# A nanobody against a bacterial epoxide hydrolase domain

A helical tryptophan was the landmark of this site on a bacterial limonene-1,2-epoxide hydrolase domain-containing protein. Leucines and phenylalanines shared the surface with it, as did two glutamates.

Target sequence: MAEPVEDPETIIREFCASWPERSVDRFLDFFTEDAVYHNMPLEPVTGKNGIREVLNLFLPAQEIEAEVVHLAARGNLVFTERIDRFRFGDKRVALPCAGVFEIRDGKIAAWRDYFDLATWQRQTA

Starting nanobody: QVQLVESGGGLVQAGGSLRLSCAASGSLSNAYAMGWYRQAPGKQRELVAAIIFMTLINYADSVKGRFTLSRDNAKNTVYLQMNSLKPEDTAVYYCNVRKSHSYWGQGTQVTVSS

Predicted complex (target, then binder):
Amino acid sequence: MAEPVEDPETIIREFCASWPERSVDRFLDFFTEDAVYHNMPLEPVTGKNGIREVLNLFLPAQEIEAEVVHLAARGNLVFTERIDRFRFGDKRVALPCAGVFEIRDGKIAAWRDYFDLATWQRQTA
Amino acid sequence: QVQLVESGGGLVQAGGSLRLSCAASGSLSNAYAMGWYRQAPGKQRELVAAIIFMTLINYADSVKGRFTLSRDNAKNTVYLQMNSLKPEDTAVYYCNVRKSHSYWGQGTQVTVSS
């Protein structure tokens, strides 16, 4: 018996709620094999292996949280307004971010994050 | 396309210092990270130090306080200053830039004798 496919909103709320687990494998389970992860101020990254490499850069963070402020779904698209929160030792980051997710077959096939890179840079300088 | 050339490795006695350089051809803007990895014989490659999103510097716990990562934008070069070297720091050190893909240098050998 096949499990019902969760709606895109539920998928993304579960994805964001999983961030505090700080588990790269759990994180990657949300993605298709060919997913495109794009932090818009930077270059896009394609495929789970590339996404893993980027996620591993954040493993030193002691705290990682996606605070979902607003979320709206339309079809396979999910739009979020978040505050992404990190703690790296003495440094705390609270990064306002708007993200767009494209869902395919119950997985994230594309993830685009729009944010001000200068805000990150001021908080981590 | 980014090409990376490491230099500065060598043989040094424990307690000594070395400075590794990584000269890049191509843009380092828009990189997720740039920094250094190392691989000792029979071990997996491990992160030593990286600059994330151009400002956040992370170090492996084993090198904190001894190694310093820095960047010279004018020379398009990333540096690893290694002080208080220990025999366990012996490895091939690789420069890495992460953009859409990872770009790697050829590696430079660091050998620390007791």
């Amino acid at each position: 018996m096949a499990e019902p496919v969760e709606d895109p909103e539920t998928i993304i709320r579960e994805f964001c709620a999983s961030w505090p687990e700080r588990s790269v494998d759990r994180f990657l389970d949300f993605f298709t094999e060919d997913a495109v992860y794009h932090n818009m101020p930077l270059e896009p990254v394609t495929g789970k292996n590339g996404i893993r490499e980027v996620l591993n850069l954040f493993l030193p963070a002691q705290e990682i949280e996606a605070e979902v402020v607003h979320l709206a779904a339309r079809g396979n698209l999910v739009f979020t307004e978040r505050i992404d929160r990190f703690r790296f030792g003495d440094k705390r980051v609270a990064l306002p971010c708007a993200g767009v997710f494209e869902i395919r077959d119950g997985k994230i096939a594309a993830w685009r994050d729009y944010f001000d890179l200068a805000t990150w840079q001021r908080q981590t300088a | 396309q980014v090409q990376l050339v490491e230099s500065g490795g060598g043989l040094v006695q424990a307690g000594g210092s070395l400075r590794l350089s990584c000269a890049a051809s191509g843009s380092l803007s828009n990189a997720y990270a740039m920094g250094w990895y190392r691989q000792a014989p029979g071990k997996q490659r491990e992160l030593v130090a990286a600059i994330i999103f151009m400002t956040l510097i992370n170090y492996a716990d084993s090198v904190k306080g001894r190694f310093t990562l820095s960047r010279d934008n004018a020379k398009n070069t990333v540096y690893l200053q290694m002080n208080s070297l220990k025999p366990e720091d012996t490895a091939v050190y690789y420069c890495n830039v992460r953009k859409s893909h990872s770009y790697w240098g050829q590696g430079t050998q660091v050998t620390v004798s007791s």

All structures and outcomes here were computed, and no affinity was measured. Numbering runs sequentially along each chain rather than by an antibody scheme. Every change was made in the nanobody and compared with the baseline, the best design up to that round.

At the start, the binder's CDR2 lay against target Leu57, Phe58 and the Trp120 helix. CDR1 covered the region around target Leu42, and CDR3 reached target Glu43 and Glu53.

## CDR2 and the target helices

The first round, p.Ile52Leu, made no real difference to the calculation and was not kept. Isoleucine had touched target Leu57 and Phe58, whereas leucine reached only Leu57. Binder Phe53 gained a backbone hydrogen bond to target Gln121, which may have offset the loss.

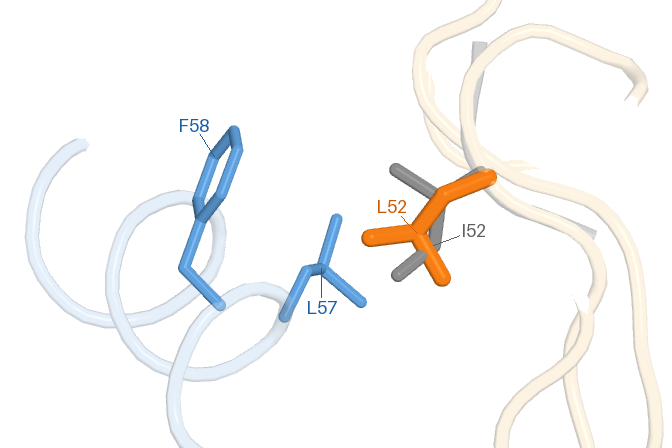
The p.Ile52Leu change beside Leu57 and Phe58, with the old side chain gray, the new one orange and target residues blue. These views use one predicted model apiece and draw its polar contacts as dashes; the text counts only contacts that most of the models share.

The pair p.Ile52Leu/p.Thr55Arg was disfavored by the calculation. Leu52 again missed target Phe58, and Arg55 stayed against target Gln121 but lacked threonine's hydrogen bond to target Thr124. Binder Tyr32 gained a bond to target Asn39. Since the leucine alone had been neutral, the arginine was the likely cost.

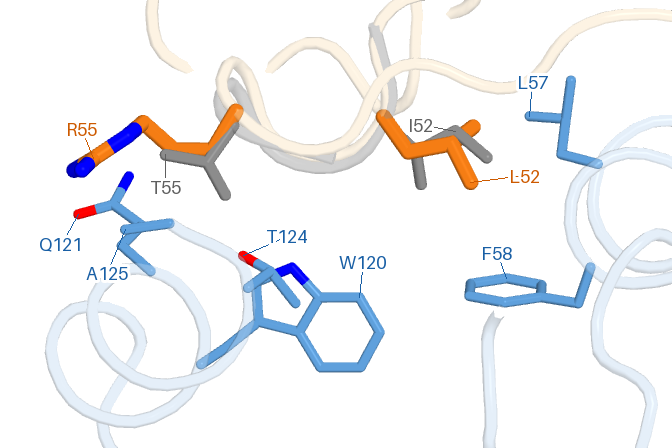
The p.Ile52Leu/p.Thr55Arg changes with target Leu57, Phe58, Gln121 and Thr124.

The calculation also disfavored p.Thr55His. The ring touched target Ala125, giving up both Gln121 and the bond to Thr124. A short hydroxyl-bearing side chain seemed better matched to this end of the helix.

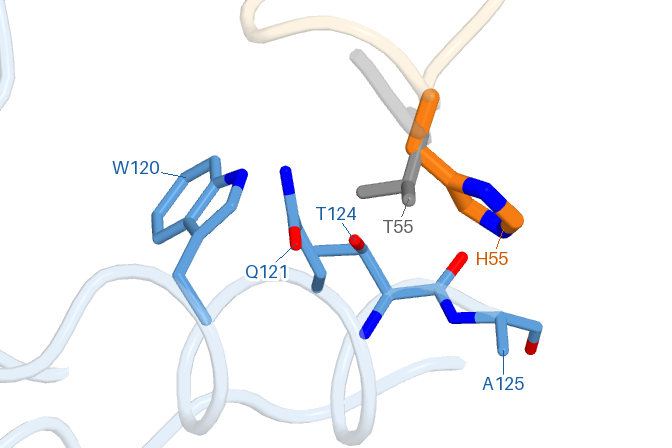
The p.Thr55His change near target Gln121, Thr124 and Ala125.

## The Glu43 loop and the neighboring hydrophobic patch

In CDR3, p.Ser100Leu was strongly disfavored. Serine had hydrogen-bonded to target Glu43 and the backbone of Pro44. Leucine kept the bond from its own backbone to Glu43, but could only rest its side chain there. Putting hydrocarbon where a hydroxyl had served polar partners probably explained the penalty.

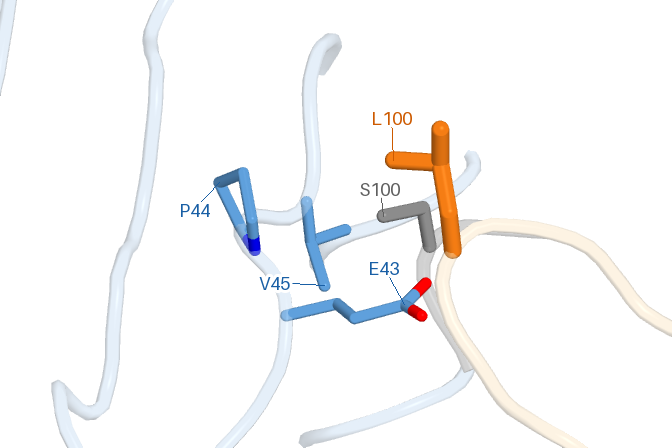
The p.Ser100Leu change beside target Glu43, Pro44 and Val45.

Back in CDR2, p.Phe53Met was favored by the calculation and entered the baseline. Methionine retained target Leu42, Phe58 and Trp120 and exchanged Leu117 for Phe115, while binder Tyr32 gained a hydrogen bond to target Asn39. A flexible nonpolar chain may have fitted among these aromatics more easily than a rigid ring.

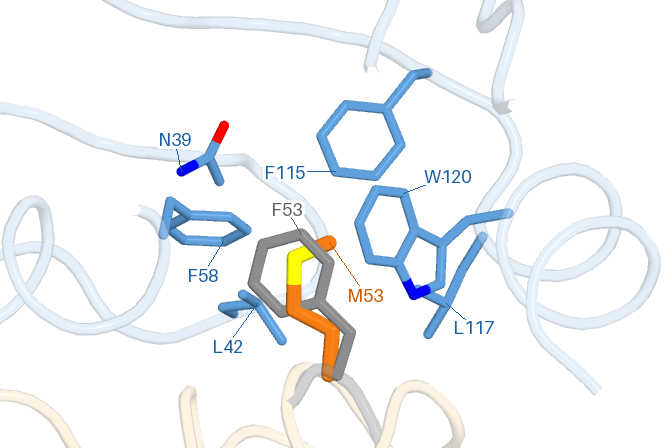
The p.Phe53Met change among target Leu42, Phe58, Phe115, Leu117 and Trp120.

With p.Tyr32Phe the calculation was indifferent, so tyrosine stayed. Removing the hydroxyl cost the bonds to target Asn39 and the Glu43 backbone. The ring kept target Leu42 and Val54, left Val45 and reached Leu57 and Phe58, while binder Ala33 lost Leu57. Polar and nonpolar contacts apparently traded evenly.

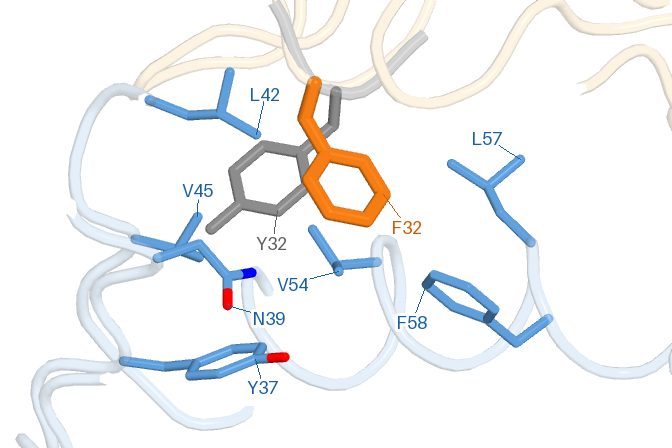
The p.Tyr32Phe change with target Asn39, Leu42, Val54, Leu57 and Phe58.

The next round tried p.Ser100Tyr, which was disfavored. The ring lay along target Glu43, Pro44 and Thr46, and the backbone bond to Glu43 survived, but serine's side-chain bonds did not. Tyrosine's hydroxyl presumably sat too far out to replace them.

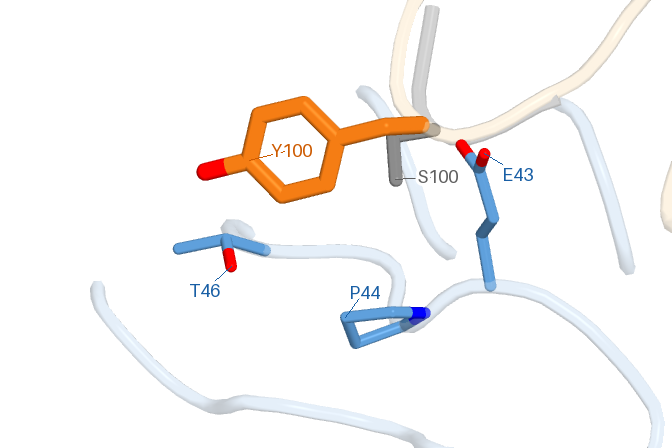
The p.Ser100Tyr change along target Glu43, Pro44 and Thr46.

In CDR1, p.Asn30Ser came out level and was set aside. Serine, like asparagine, hydrogen-bonded to target Glu43, and it added a backbone-to-backbone bond there and a contact with Leu42. Either small polar residue seemed adequate.

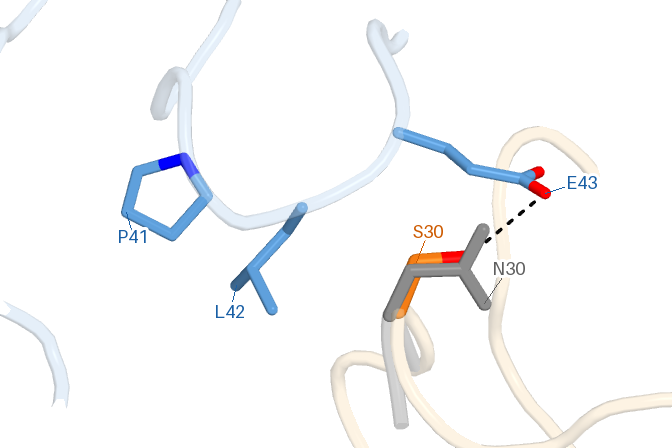
The p.Asn30Ser change beside target Pro41, Leu42 and Glu43.

Retested on the Met53 baseline, p.Ser100Leu was again heavily disfavored by the calculation. Leucine now leaned on target Pro44, still without serine's side-chain bonds, and binder Tyr32 lost its bond to the target Glu43 backbone.

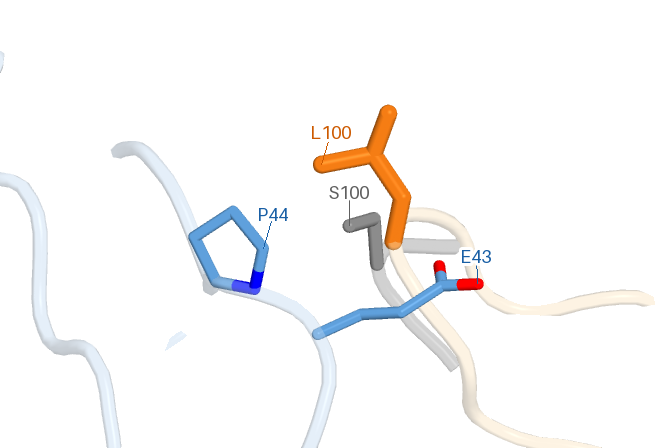
The p.Ser100Leu change next to target Glu43 and Pro44.

## CDR2 between Pro60 and Thr124

The calculation disfavored p.Leu56Arg/p.Asn58Asp. Binder Leu56 had nestled among target Phe88, Trp120 and Thr124; arginine kept only Phe88 and bonded to the target Leu57 backbone. Asp58 lost asparagine's bond to that backbone and only grazed target Pro60. Binder Ile52 and Met53 also lost target Phe58 and Phe115, respectively. Charge may have suited this largely nonpolar surface poorly, though neither change was tested alone.

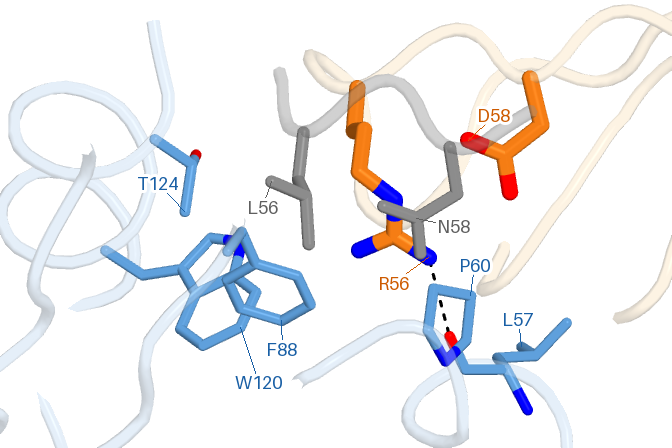
The p.Leu56Arg/p.Asn58Asp changes with target Leu57, Pro60, Phe88, Trp120 and Thr124.

The combination p.Thr55Ile/p.Ser100Ile was sharply disfavored. The complex could not be modelled reliably, so there were no new contacts to read. Both changes removed hydroxyls that had bonded to the target, at Thr124 and the Glu43 loop, but their shares of the loss were unresolved.

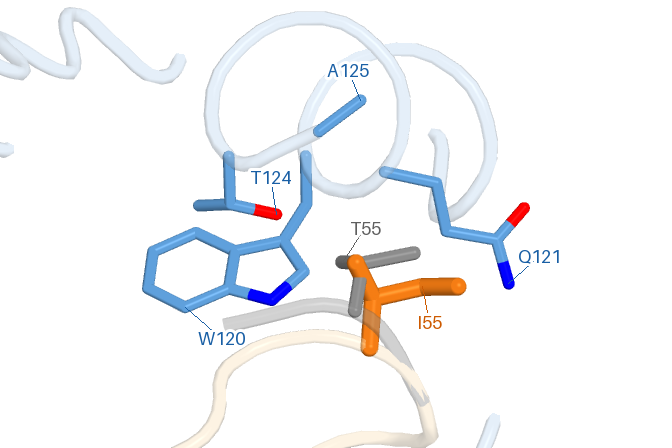
The p.Thr55Ile change near target Trp120, Gln121, Thr124 and Ala125.

Next, p.Ile52Arg/p.Leu56Ile was disfavored. Arg52 held target Leu57 but not Phe58, and Ile56 held target Phe88 and Thr124 but not Trp120. Binder Met53 lost target Leu42 and Phe115 and, along with binder Tyr32, gained Leu57; binder Asn58 lost its hydrogen bond. The pair seemed to disturb the packing across CDR2.

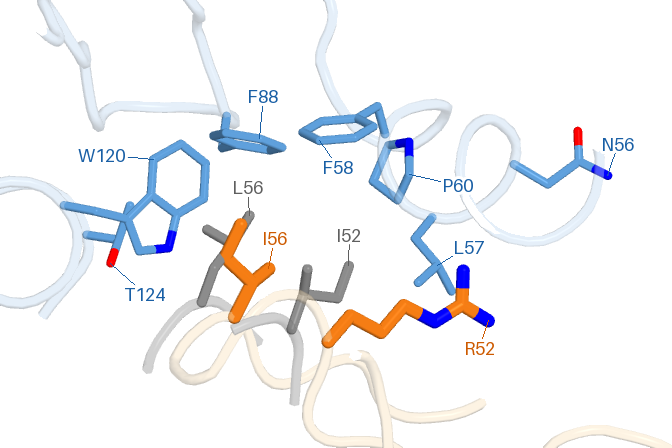
The p.Ile52Arg/p.Leu56Ile changes with target Leu57, Phe58, Phe88 and Trp120.

The calculation showed no preference over p.Leu56Tyr, and leucine remained. Tyrosine kept target Phe88 and Thr124 without Trp120, binder Met54 picked up target Gln121, and binder Asn58 lost its bond. Contact between position 56 and the tryptophan thus appeared dispensable.

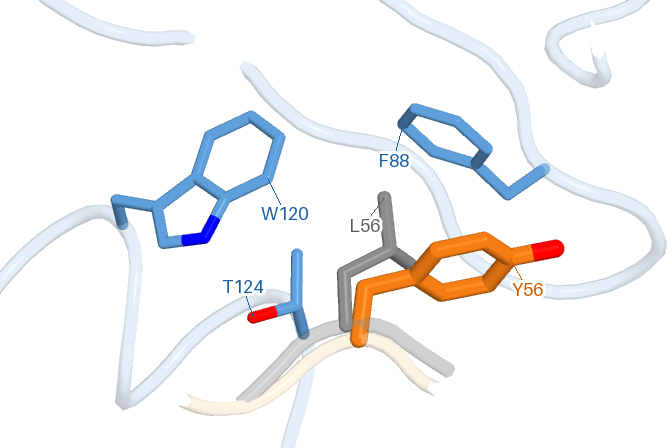
The p.Leu56Tyr change beside target Phe88, Trp120 and Thr124.

Trimming a side chain with p.Asn58Ala was neither favored nor disfavored, and was not carried forward. Alanine gave up the bond to the target Leu57 backbone and the contact with Pro60, with nothing lasting in their place. Those interactions probably contributed little.

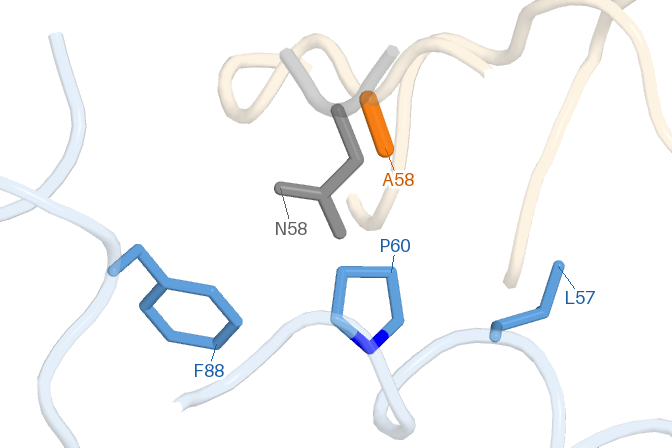
The p.Asn58Ala change near target Leu57, Pro60 and Phe88.

## CDR1 and CDR3 around the two glutamates

The pair p.Asn30Gly/p.Arg98Phe was favored by the calculation, and both joined the baseline. Gly30 replaced asparagine's contacts with target Glu43 by a backbone-to-backbone bond. Phe98 gave up arginine's salt bridge to target Glu53 and settled against Val45, Glu53, Val54 and Leu57. Binder Tyr32 gained target Leu57 but lost Val45 and its Glu43 bond, and binder Lys99 lost its salt bridge to Glu43. Covering nonpolar surface may have outweighed exposed ion pairs, but neither change could be credited alone.

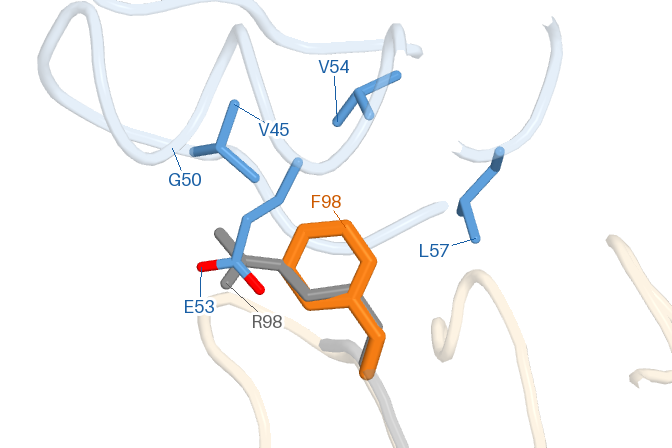
The p.Arg98Phe change against target Val45, Glu53, Val54 and Leu57.

On this baseline the calculation disfavored p.Ser100Ile. Serine had by then retained only its bond to the target Pro44 backbone, and isoleucine exchanged that for simple contact with Glu43. Every replacement modelled at this position had lost the Pro44 bond, suggesting that it mattered.

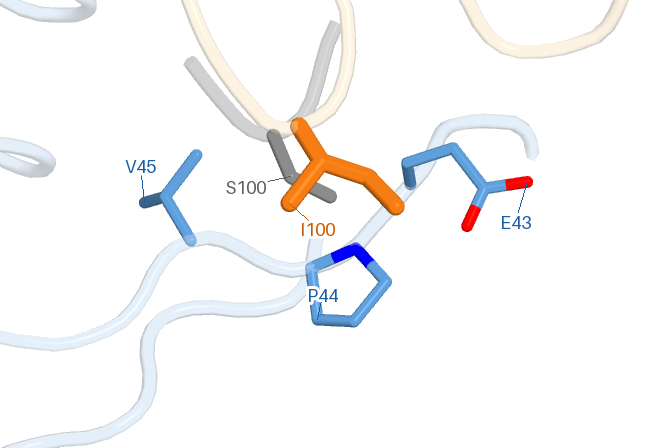
The p.Ser100Ile change beside target Glu43, Pro44 and Val45.

## The Gln121 face

The change p.Met54Gly was favored and was adopted. Methionine had rested on target Gln121, which glycine hardly reached. Neighboring Met53, however, gained target Leu117 and a backbone bond to Gln121, while binder Ile52 lost target Phe58 and binder Thr55 made less contact with Thr124. Glycine's small size and backbone freedom may have let the loop seat Met53 better.

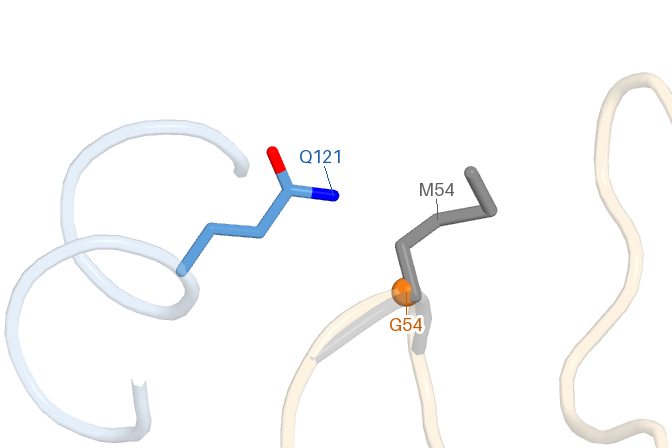
The p.Met54Gly change beside target Gln121.

With p.Ala33Ser/p.Thr55Ser the calculation was essentially unmoved, and the baseline stood. Ser33 touched target Leu57 as alanine had, and Ser55 preserved both the Gln121 contact and the bond to Thr124. That fitted the idea that threonine's hydroxyl mattered more than its methyl group.

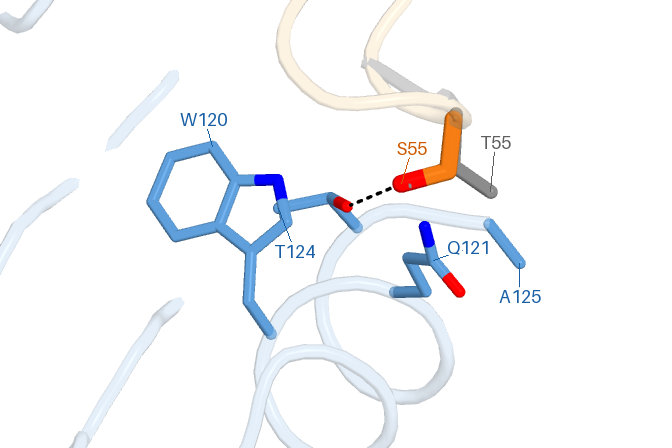
The p.Ala33Ser/p.Thr55Ser design near target Trp120, Gln121, Thr124 and Ala125.

## The interface as a whole

The best design carried p.Asn30Gly/p.Phe53Met/p.Met54Gly/p.Arg98Phe. The calculation favored it over the start by a wide margin and modelled its interface with confidence.

Final nanobody: QVQLVESGGGLVQAGGSLRLSCAASGSLSGAYAMGWYRQAPGKQRELVAAIIMGTLINYADSVKGRFTLSRDNAKNTVYLQMNSLKPEDTAVYYCNVFKSHSYWGQGTQVTVSS

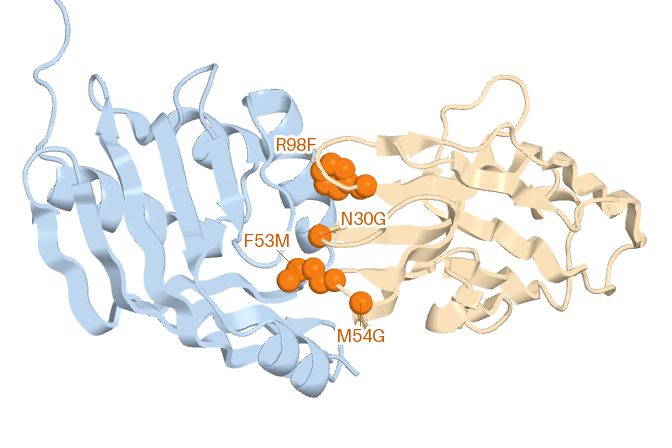
The final complex, with the target pale blue, the binder pale orange and side chains that differ from the start as orange spheres.

The predictions favored a nonpolar center edged by short hydrogen-bonding side chains. Binder position 53 did better with a flexible methionine among target Leu42, Phe58, Phe115, Leu117 and Trp120, and with glycine next door at 54. Aromatics at binder positions 32 and 98 covered target Val54 and Leu57, although Phe98 was tested only together with Gly30. Position 52 accepted isoleucine or leucine, position 56 leucine or tyrosine, and position 58 could spare its amide.

At the edges, the predictions favored serine at binder position 100 for the target's Glu43–Pro44 loop, and threonine or serine at 55 for target Thr124. They argued against larger residues at either position, and against the combinations that brought charge into CDR2.